Student: A phenylalanine on one of the target's helices sits in the binding site, beside a hydrophobic patch of strand. The target is the ribonuclease P protein component from Francisella tularensis, and the binder is a nanobody.

Target sequence: NILDKSEIQQAFDSVENKLRTLHFTFLLAKRNIKDPGLCVILTKKYIKKATKRNLCRRIIKESFLLHKDLLDHKSLIVLSKKT

Starting nanobody: QVQLVESGGGLVQAGGSLRLSCAASRRDIDGYTMAWFRQAPGKEREFVAKIIIIFDIPTYGDSVKGRFTISRDNAEYLVYLQMDSLKPEDTAVYYCAASTDYTYLRKAEAYEYWGQGTQVTVSS

Predicted complex (target, then binder):
Amino acid sequence: NILDKSEIQQAFDSVENKLRTLHFTFLLAKRNIKDPGLCVILTKKYIKKATKRNLCRRIIKESFLLHKDLLDHKSLIVLSKKT
Amino acid sequence: QVQLVESGGGLVQAGGSLRLSCAASRRDIDGYTMAWFRQAPGKEREFVAKIIIIFDIPTYGDSVKGRFTISRDNAEYLVYLQMDSLKPEDTAVYYCAASTDYTYLRKAEAYEYWGQGTQVTVSS
């Protein structure tokens, strides 16, 4: 499930865990329903090429769908980061 | 490593509006979450609003939702708190704060940098 605007705001209020990698920050937030949520926010400031941003969004979404069973009651937030 | 300066406080009648500003000493604040807290006499600091700067994601405390709006300046170093429909209960010193952490951001303890505060007084 792709989060809508209000769900994104609520998710940032309930972040419980984070993992920083070289290119992304991954946040796990509490979600009141079992079906997991996804939010991918990639800024042009950190990832300049639109084609690269679109590729990253696609890969992240595909991986999320493949592993949804690991994310019951969670929203996954993926953010580009300054390298 | 960022210094914060609030401005725009003052006296206003109930039902009125006021706009607070928070100026950061750095022009690039994209890595920060910026927040407003307020403190009435004898009370602990209360979360008012926060904005995750680079992503422009605002969040509000329940007592101000629908009445207050947090936003950023296009110049990237100013954050505003627009306060509408003010009530006497909004009377407090308002503090600007900043953090580089994404966890527990409704808690004052999550914020590393603080301004000196600006007084807002709402009369009946």

Tutor: That is target F12, numbering each chain sequentially rather than by an antibody scheme. All structures and binding effects here are computed, not measured. The starting nanobody is our first baseline.

Student: Which way does the binder mutant D30F/Y102N/Y104F/R106S shift affinity?

Tutor: Sharply downward, by prediction, with no reliable pose. The changes remove salt bridges from binder D30 to target K45 and from R106 to target D13, plus Y102's packing on target T25, L27 and L79. Y104 only grazed target V15. No single change can be blamed.

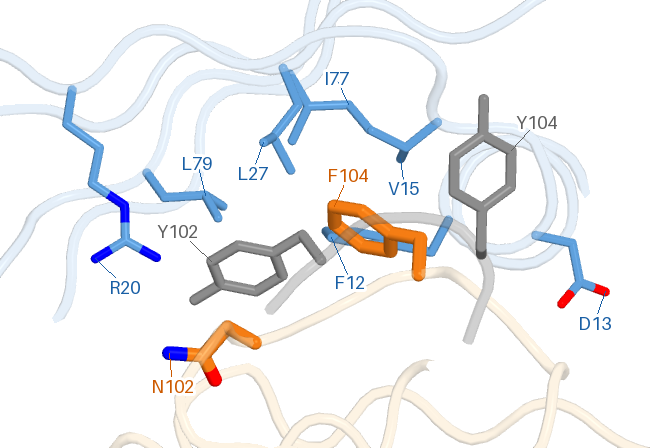
Y102N and Y104F laid onto the earlier pose near target F12, V15, L27 and L79, with old side chains gray, new ones orange and target residues blue. The close-ups each come from a single predicted structure, whose polar contacts are dashed; only those that persist from model to model count as bonds in the text.

Student: True or false: I52V/F55N/T103I would outperform the baseline.

Tutor: True, as modelled, so it becomes the baseline. In CDR2, V52 still meets target F12, while N55 keeps target I41 but gives up T43 and L79. Binder I54 leaves target Y46 for I41 and L79, and I57 reaches target I8, suggesting the slimmer loop resettles. In CDR3, I103 packs on target V15, E16 and N17, where threonine made little contact. Any of these could contribute.

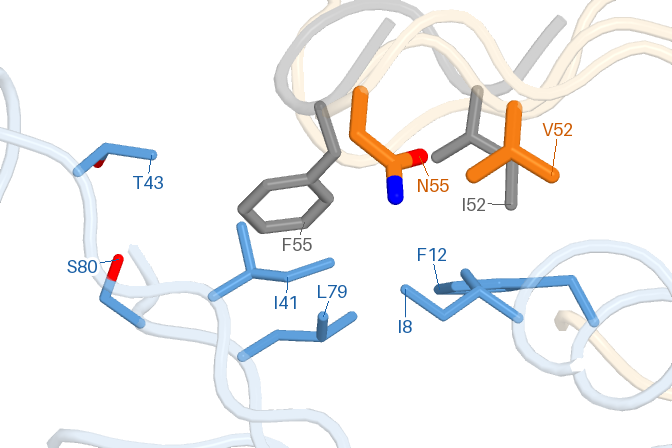
F55N and I52V near target F12, I41, T43 and L79.

Student: Quick check on V52I/Y102L: gain, loss or wash?

Tutor: A large predicted loss, without a dependable pose. The starting design tolerated isoleucine at 52, so suspicion falls on replacing the ring that lay against target L27 and L79.

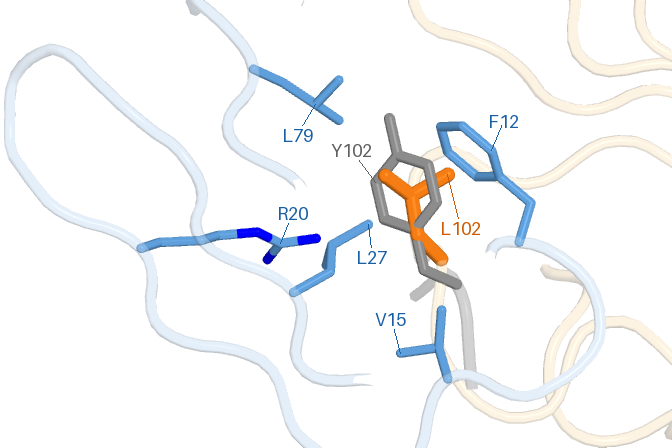
Y102L near target F12, L27 and L79.

Student: Where does I54F send affinity?

Tutor: It likely drops. Both side chains pack on target I41, T43 and L79, so the contacts don't explain it. Perhaps a flat ring fits less well than a branched chain.

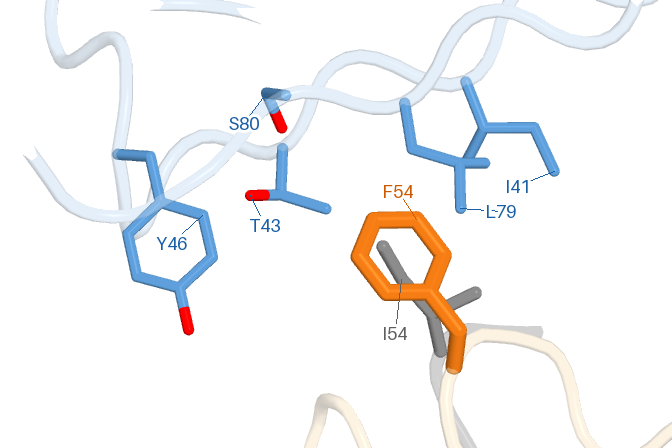
I54F near target I41, T43 and L79.

Student: Would G31D beat the baseline?

Tutor: Yes, it is predicted to, and we keep it. Glycine made no lasting contact, whereas aspartate in CDR1 forms a salt bridge with target R20. That apparently outweighs losing the bridge from binder D28 to target K82.

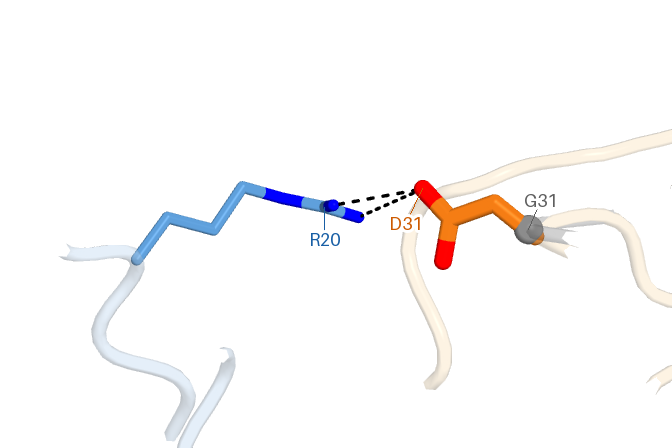
G31D beside target R20.

Student: Is D30H/T59I/Y102F/Y104L a gain, a loss or a wash?

Tutor: A heavy computed loss, with no trustworthy pose. Binder D30 had paired with target K45, T59 had touched target D13, and Y102 had packed on target F12, V15, L27 and L79. Even with a ring kept at 102 the mutant fails, though the other changes prevent blaming the missing hydroxyl.

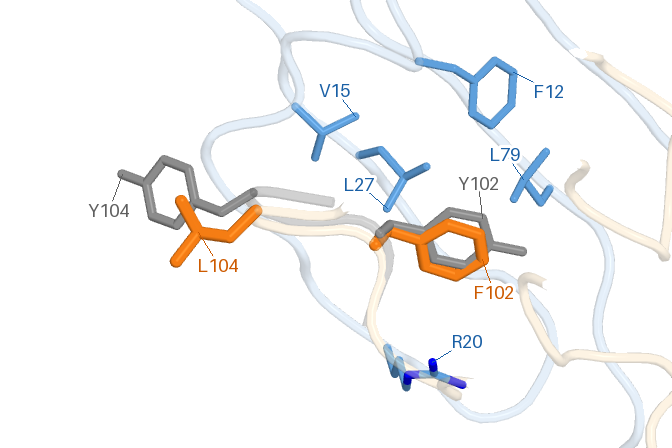
Y102F and Y104L near target F12, V15, L27 and L79.

Student: In which direction does D30S/V52F/T59G move affinity?

Tutor: Far downward, the prediction says. S30 offers target K45 a hydrogen bond in place of a salt bridge, the bulkier F52 still meets target F12, and G59 loses target D13. Binder D31 also abandons target R20 for a hydrogen bond to Y46. Weaker charge pairing is one plausible cause.

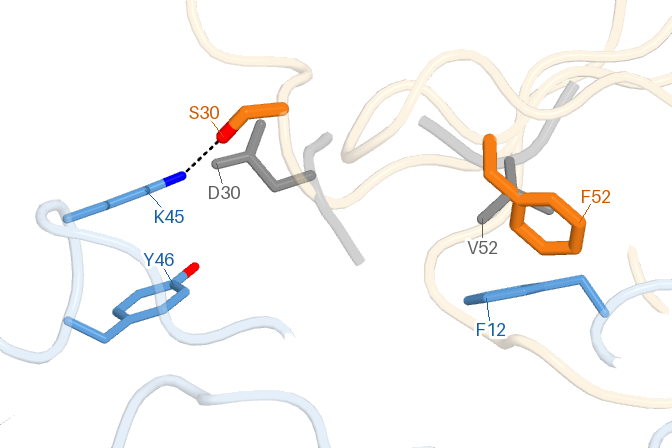
D30S and V52F near target F12, K45 and Y46.

Student: True or false: T100N/D101N would bind better than the baseline.

Tutor: True, by prediction, and both changes carry forward. Position 100 keeps its backbone hydrogen bond to target R20, while 101 trades a salt bridge with target K18 for a hydrogen bond. The contacts don't explain the gain, though a neutral amide generally costs less to strip of water than a carboxylate.

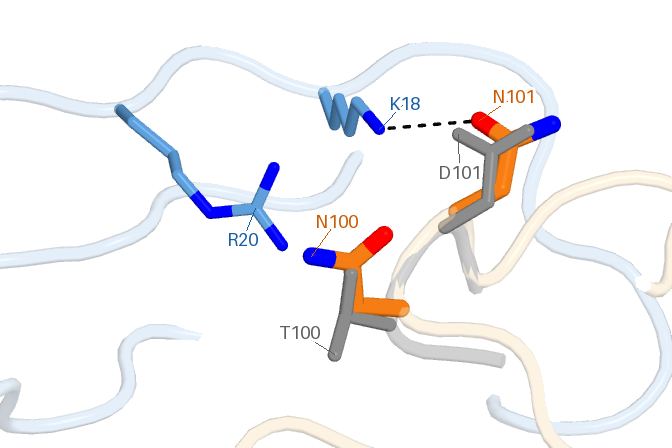
T100N and D101N beside target K18 and R20.

Student: Gain, loss or wash for N55I/N101S?

Tutor: A large modelled loss. I55 adds target F12 to its I41 contact, but the shorter S101 scarcely reaches target K18, and binder I103 loses target V15. The extra packing may not repay a loosened CDR3.

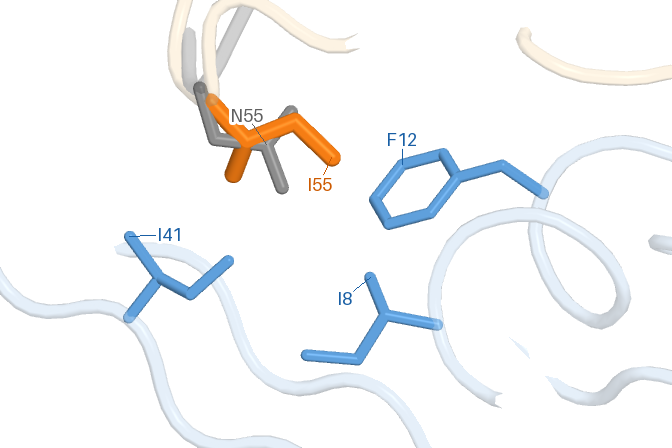
N55I near target I8, F12 and I41.

Student: Which way does affinity go with D31G/I57F?

Tutor: It is expected to fall steeply. G31 gives up the bridge to target R20, undoing an earlier gain. F57 adds target K5 to its contacts with I8 and Q9, but its own effect can't be separated.

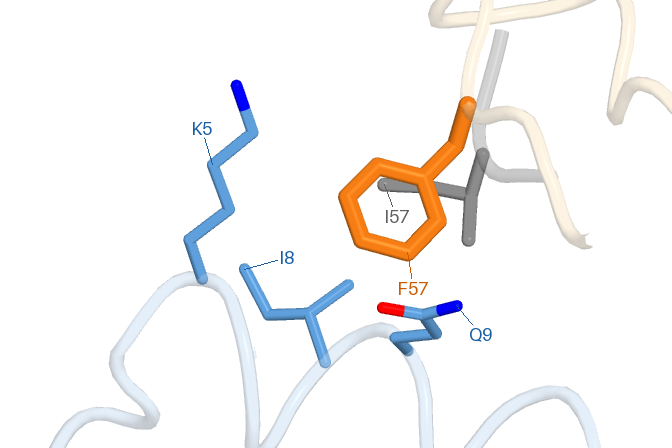
I57F near target K5, I8 and Q9.

Student: Would D30M/V52W/I54Q/Y102L outperform the baseline?

Tutor: No, it is predicted to bind far worse, and its pose is uncertain. M30 cannot form the salt bridge with target K45, W52 brings bulk where valine met target F12, Q54 puts an amide where isoleucine met target I41 and L79, and Y102's ring goes. Each could hurt.

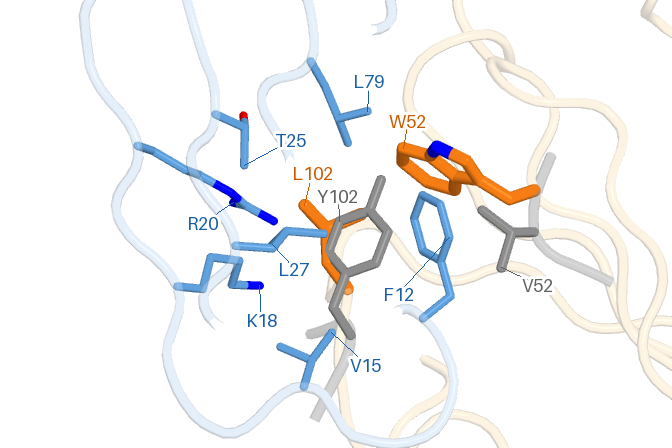
Y102L and V52W near target F12, L27 and L79.

Student: Quick check on T33V: gain, loss or wash?

Tutor: A predicted loss. Neither residue steadily touches the target, yet binder N101 loses its hydrogen bond to target K18. The threonine hydroxyl may help position the loops.

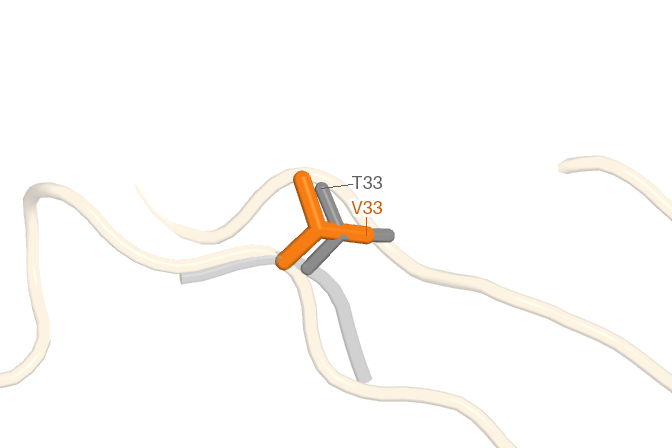
T33V, with no target residue close enough to draw.

Student: How does I57L/S99T/K107R/A110G shift affinity?

Tutor: Upward, as computed, making it the new baseline. L57 extends from target I8 and Q9 to K5 and F12 along the helix, while binder I103 loses target N17. The other changed residues make no sustained target contact. Leucine's fit is a plausible explanation, but it isn't isolated.

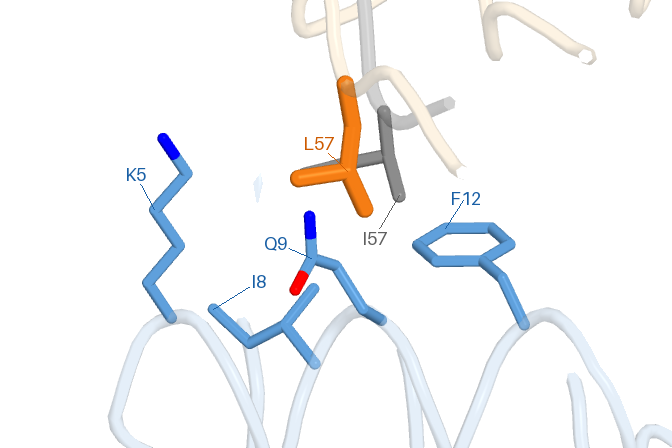
I57L against target K5, I8, Q9 and F12.

Student: True or false: E112D would improve on the baseline.

Tutor: False, the two are predicted to roughly tie, so E112 stays. Neither acid engages the target, and the charge is preserved.

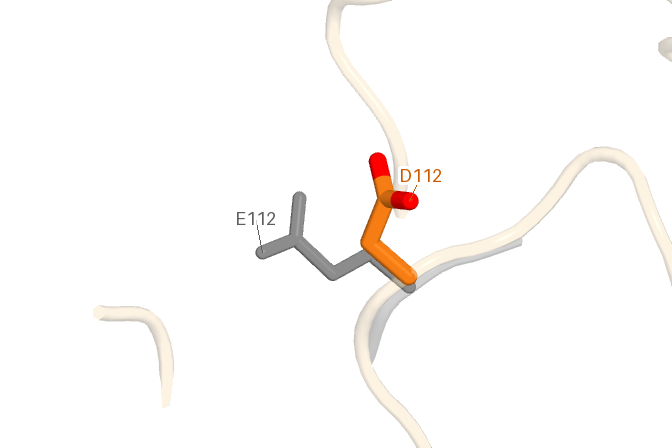
E112D, with no target residue within drawing range.

Student: Is N101D/I103V/L105Y a gain, a loss or a wash?

Tutor: A large predicted loss. D101 restores the salt bridge to target K18, and V103 touches target E16 instead of V15. Where leucine skimmed target F12, Y105 packs on target D13 and hydrogen-bonds to its backbone. Binder T59 also gains hydrogen bonds to target Q9 and D13. These additions apparently fail to offset something, perhaps the lost V15 packing.

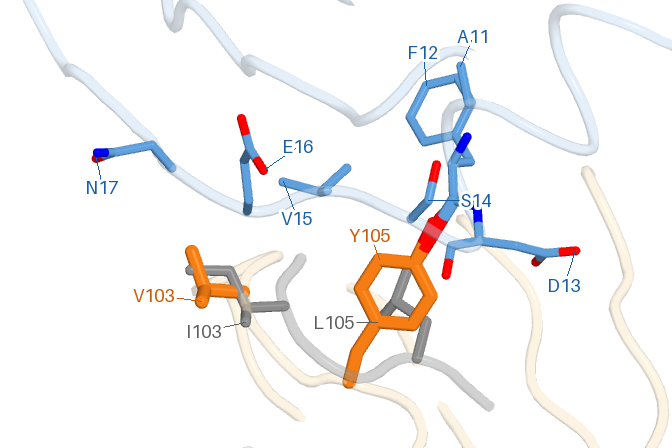
I103V and L105Y near target F12, D13, V15 and E16.

Student: Up or down for D28K/D31N/P58Y/L105I?

Tutor: Far down, in the model. K28 puts positive charge near target K45 and K82, both salt-bridged to D28 in this baseline. N31 loses target R20, and Y58 loses the backbone hydrogen bond to target Q9. I105 packs on target F12, but repulsion and lost bonds probably dominate.

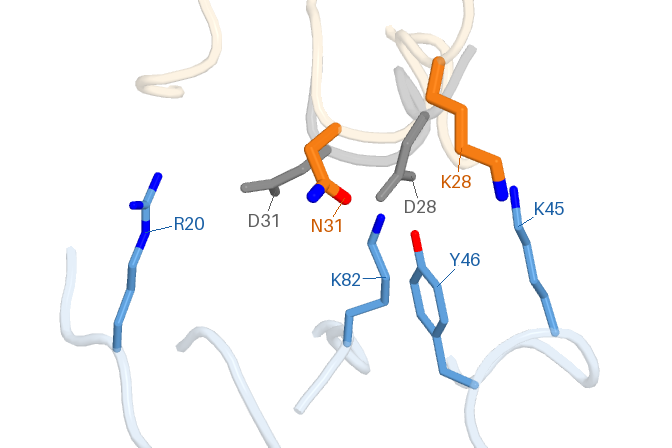
D28K and D31N near target R20, K45, Y46 and K82.

Student: Would D28Y/N55S/Y102S beat the baseline?

Tutor: No, predicted binding is much weaker, with no convincing pose. It removes D28's charge, shortens the residue touching target I41, and leaves a small serine where Y102 covered target F12, L27 and L79.

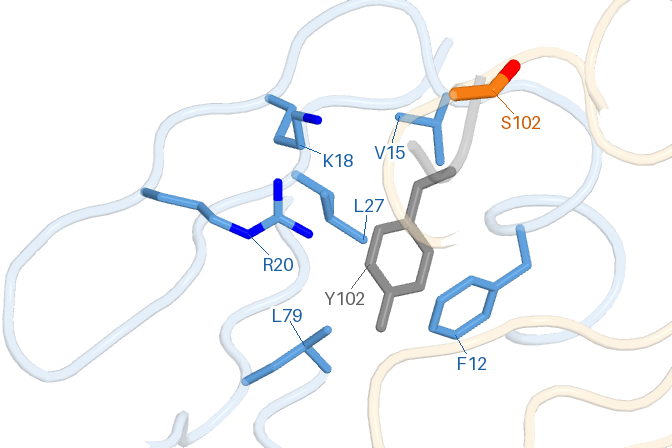
Y102S laid onto the earlier pose near target F12, L27 and L79.

Student: And D28R: gain, loss or wash?

Tutor: A computed loss. Aspartate bridged target K45 and K82 and hydrogen-bonded to Y46, while arginine holds no contact. This isolated change suggests those lysines prefer an acidic partner.

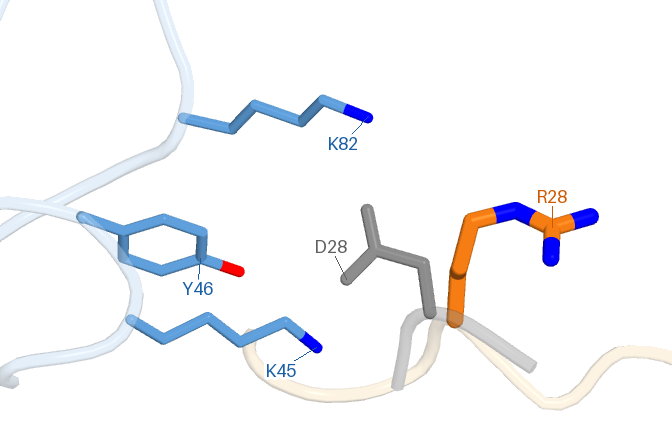
D28R near target K45, Y46 and K82.

Student: Which design is best overall?

Tutor: The one carrying G31D/I52V/F55N/I57L/S99T/T100N/D101N/T103I/K107R/A110G. It is predicted to bind far better than the start, with a confidently modelled interface.

Final nanobody: QVQLVESGGGLVQAGGSLRLSCAASRRDIDDYTMAWFRQAPGKEREFVAKIVIINDLPTYGDSVKGRFTISRDNAEYLVYLQMDSLKPEDTAVYYCAATNNYIYLRRAEGYEYWGQGTQVTVSS

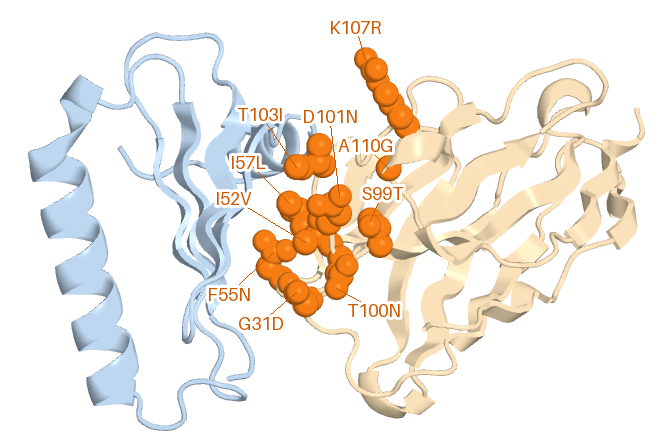
The whole final complex, target pale blue and binder pale orange, with side chains that differ from the start as orange spheres.

Student: So what does this target want from a binder?

Tutor: The predictions favor acids at binder 28, 30 and 31, facing target K45, K82 and R20. They favor aliphatic V52, I54, L57 and I103 against target F12, I41, L79, I8 and V15, with tyrosine at 102 over F12, L27 and L79. Every mutant replacing Y102 loses its reliable pose, although none changes it alone.

The best design also has asparagines at binder 55, 100 and 101, keeps P58's backbone bond to target Q9, and pairs K50 and R106 with target D13. The predictions argue against positive charge at binder 28, phenylalanine at 54, valine at 33, and assuming that an added contact means tighter binding.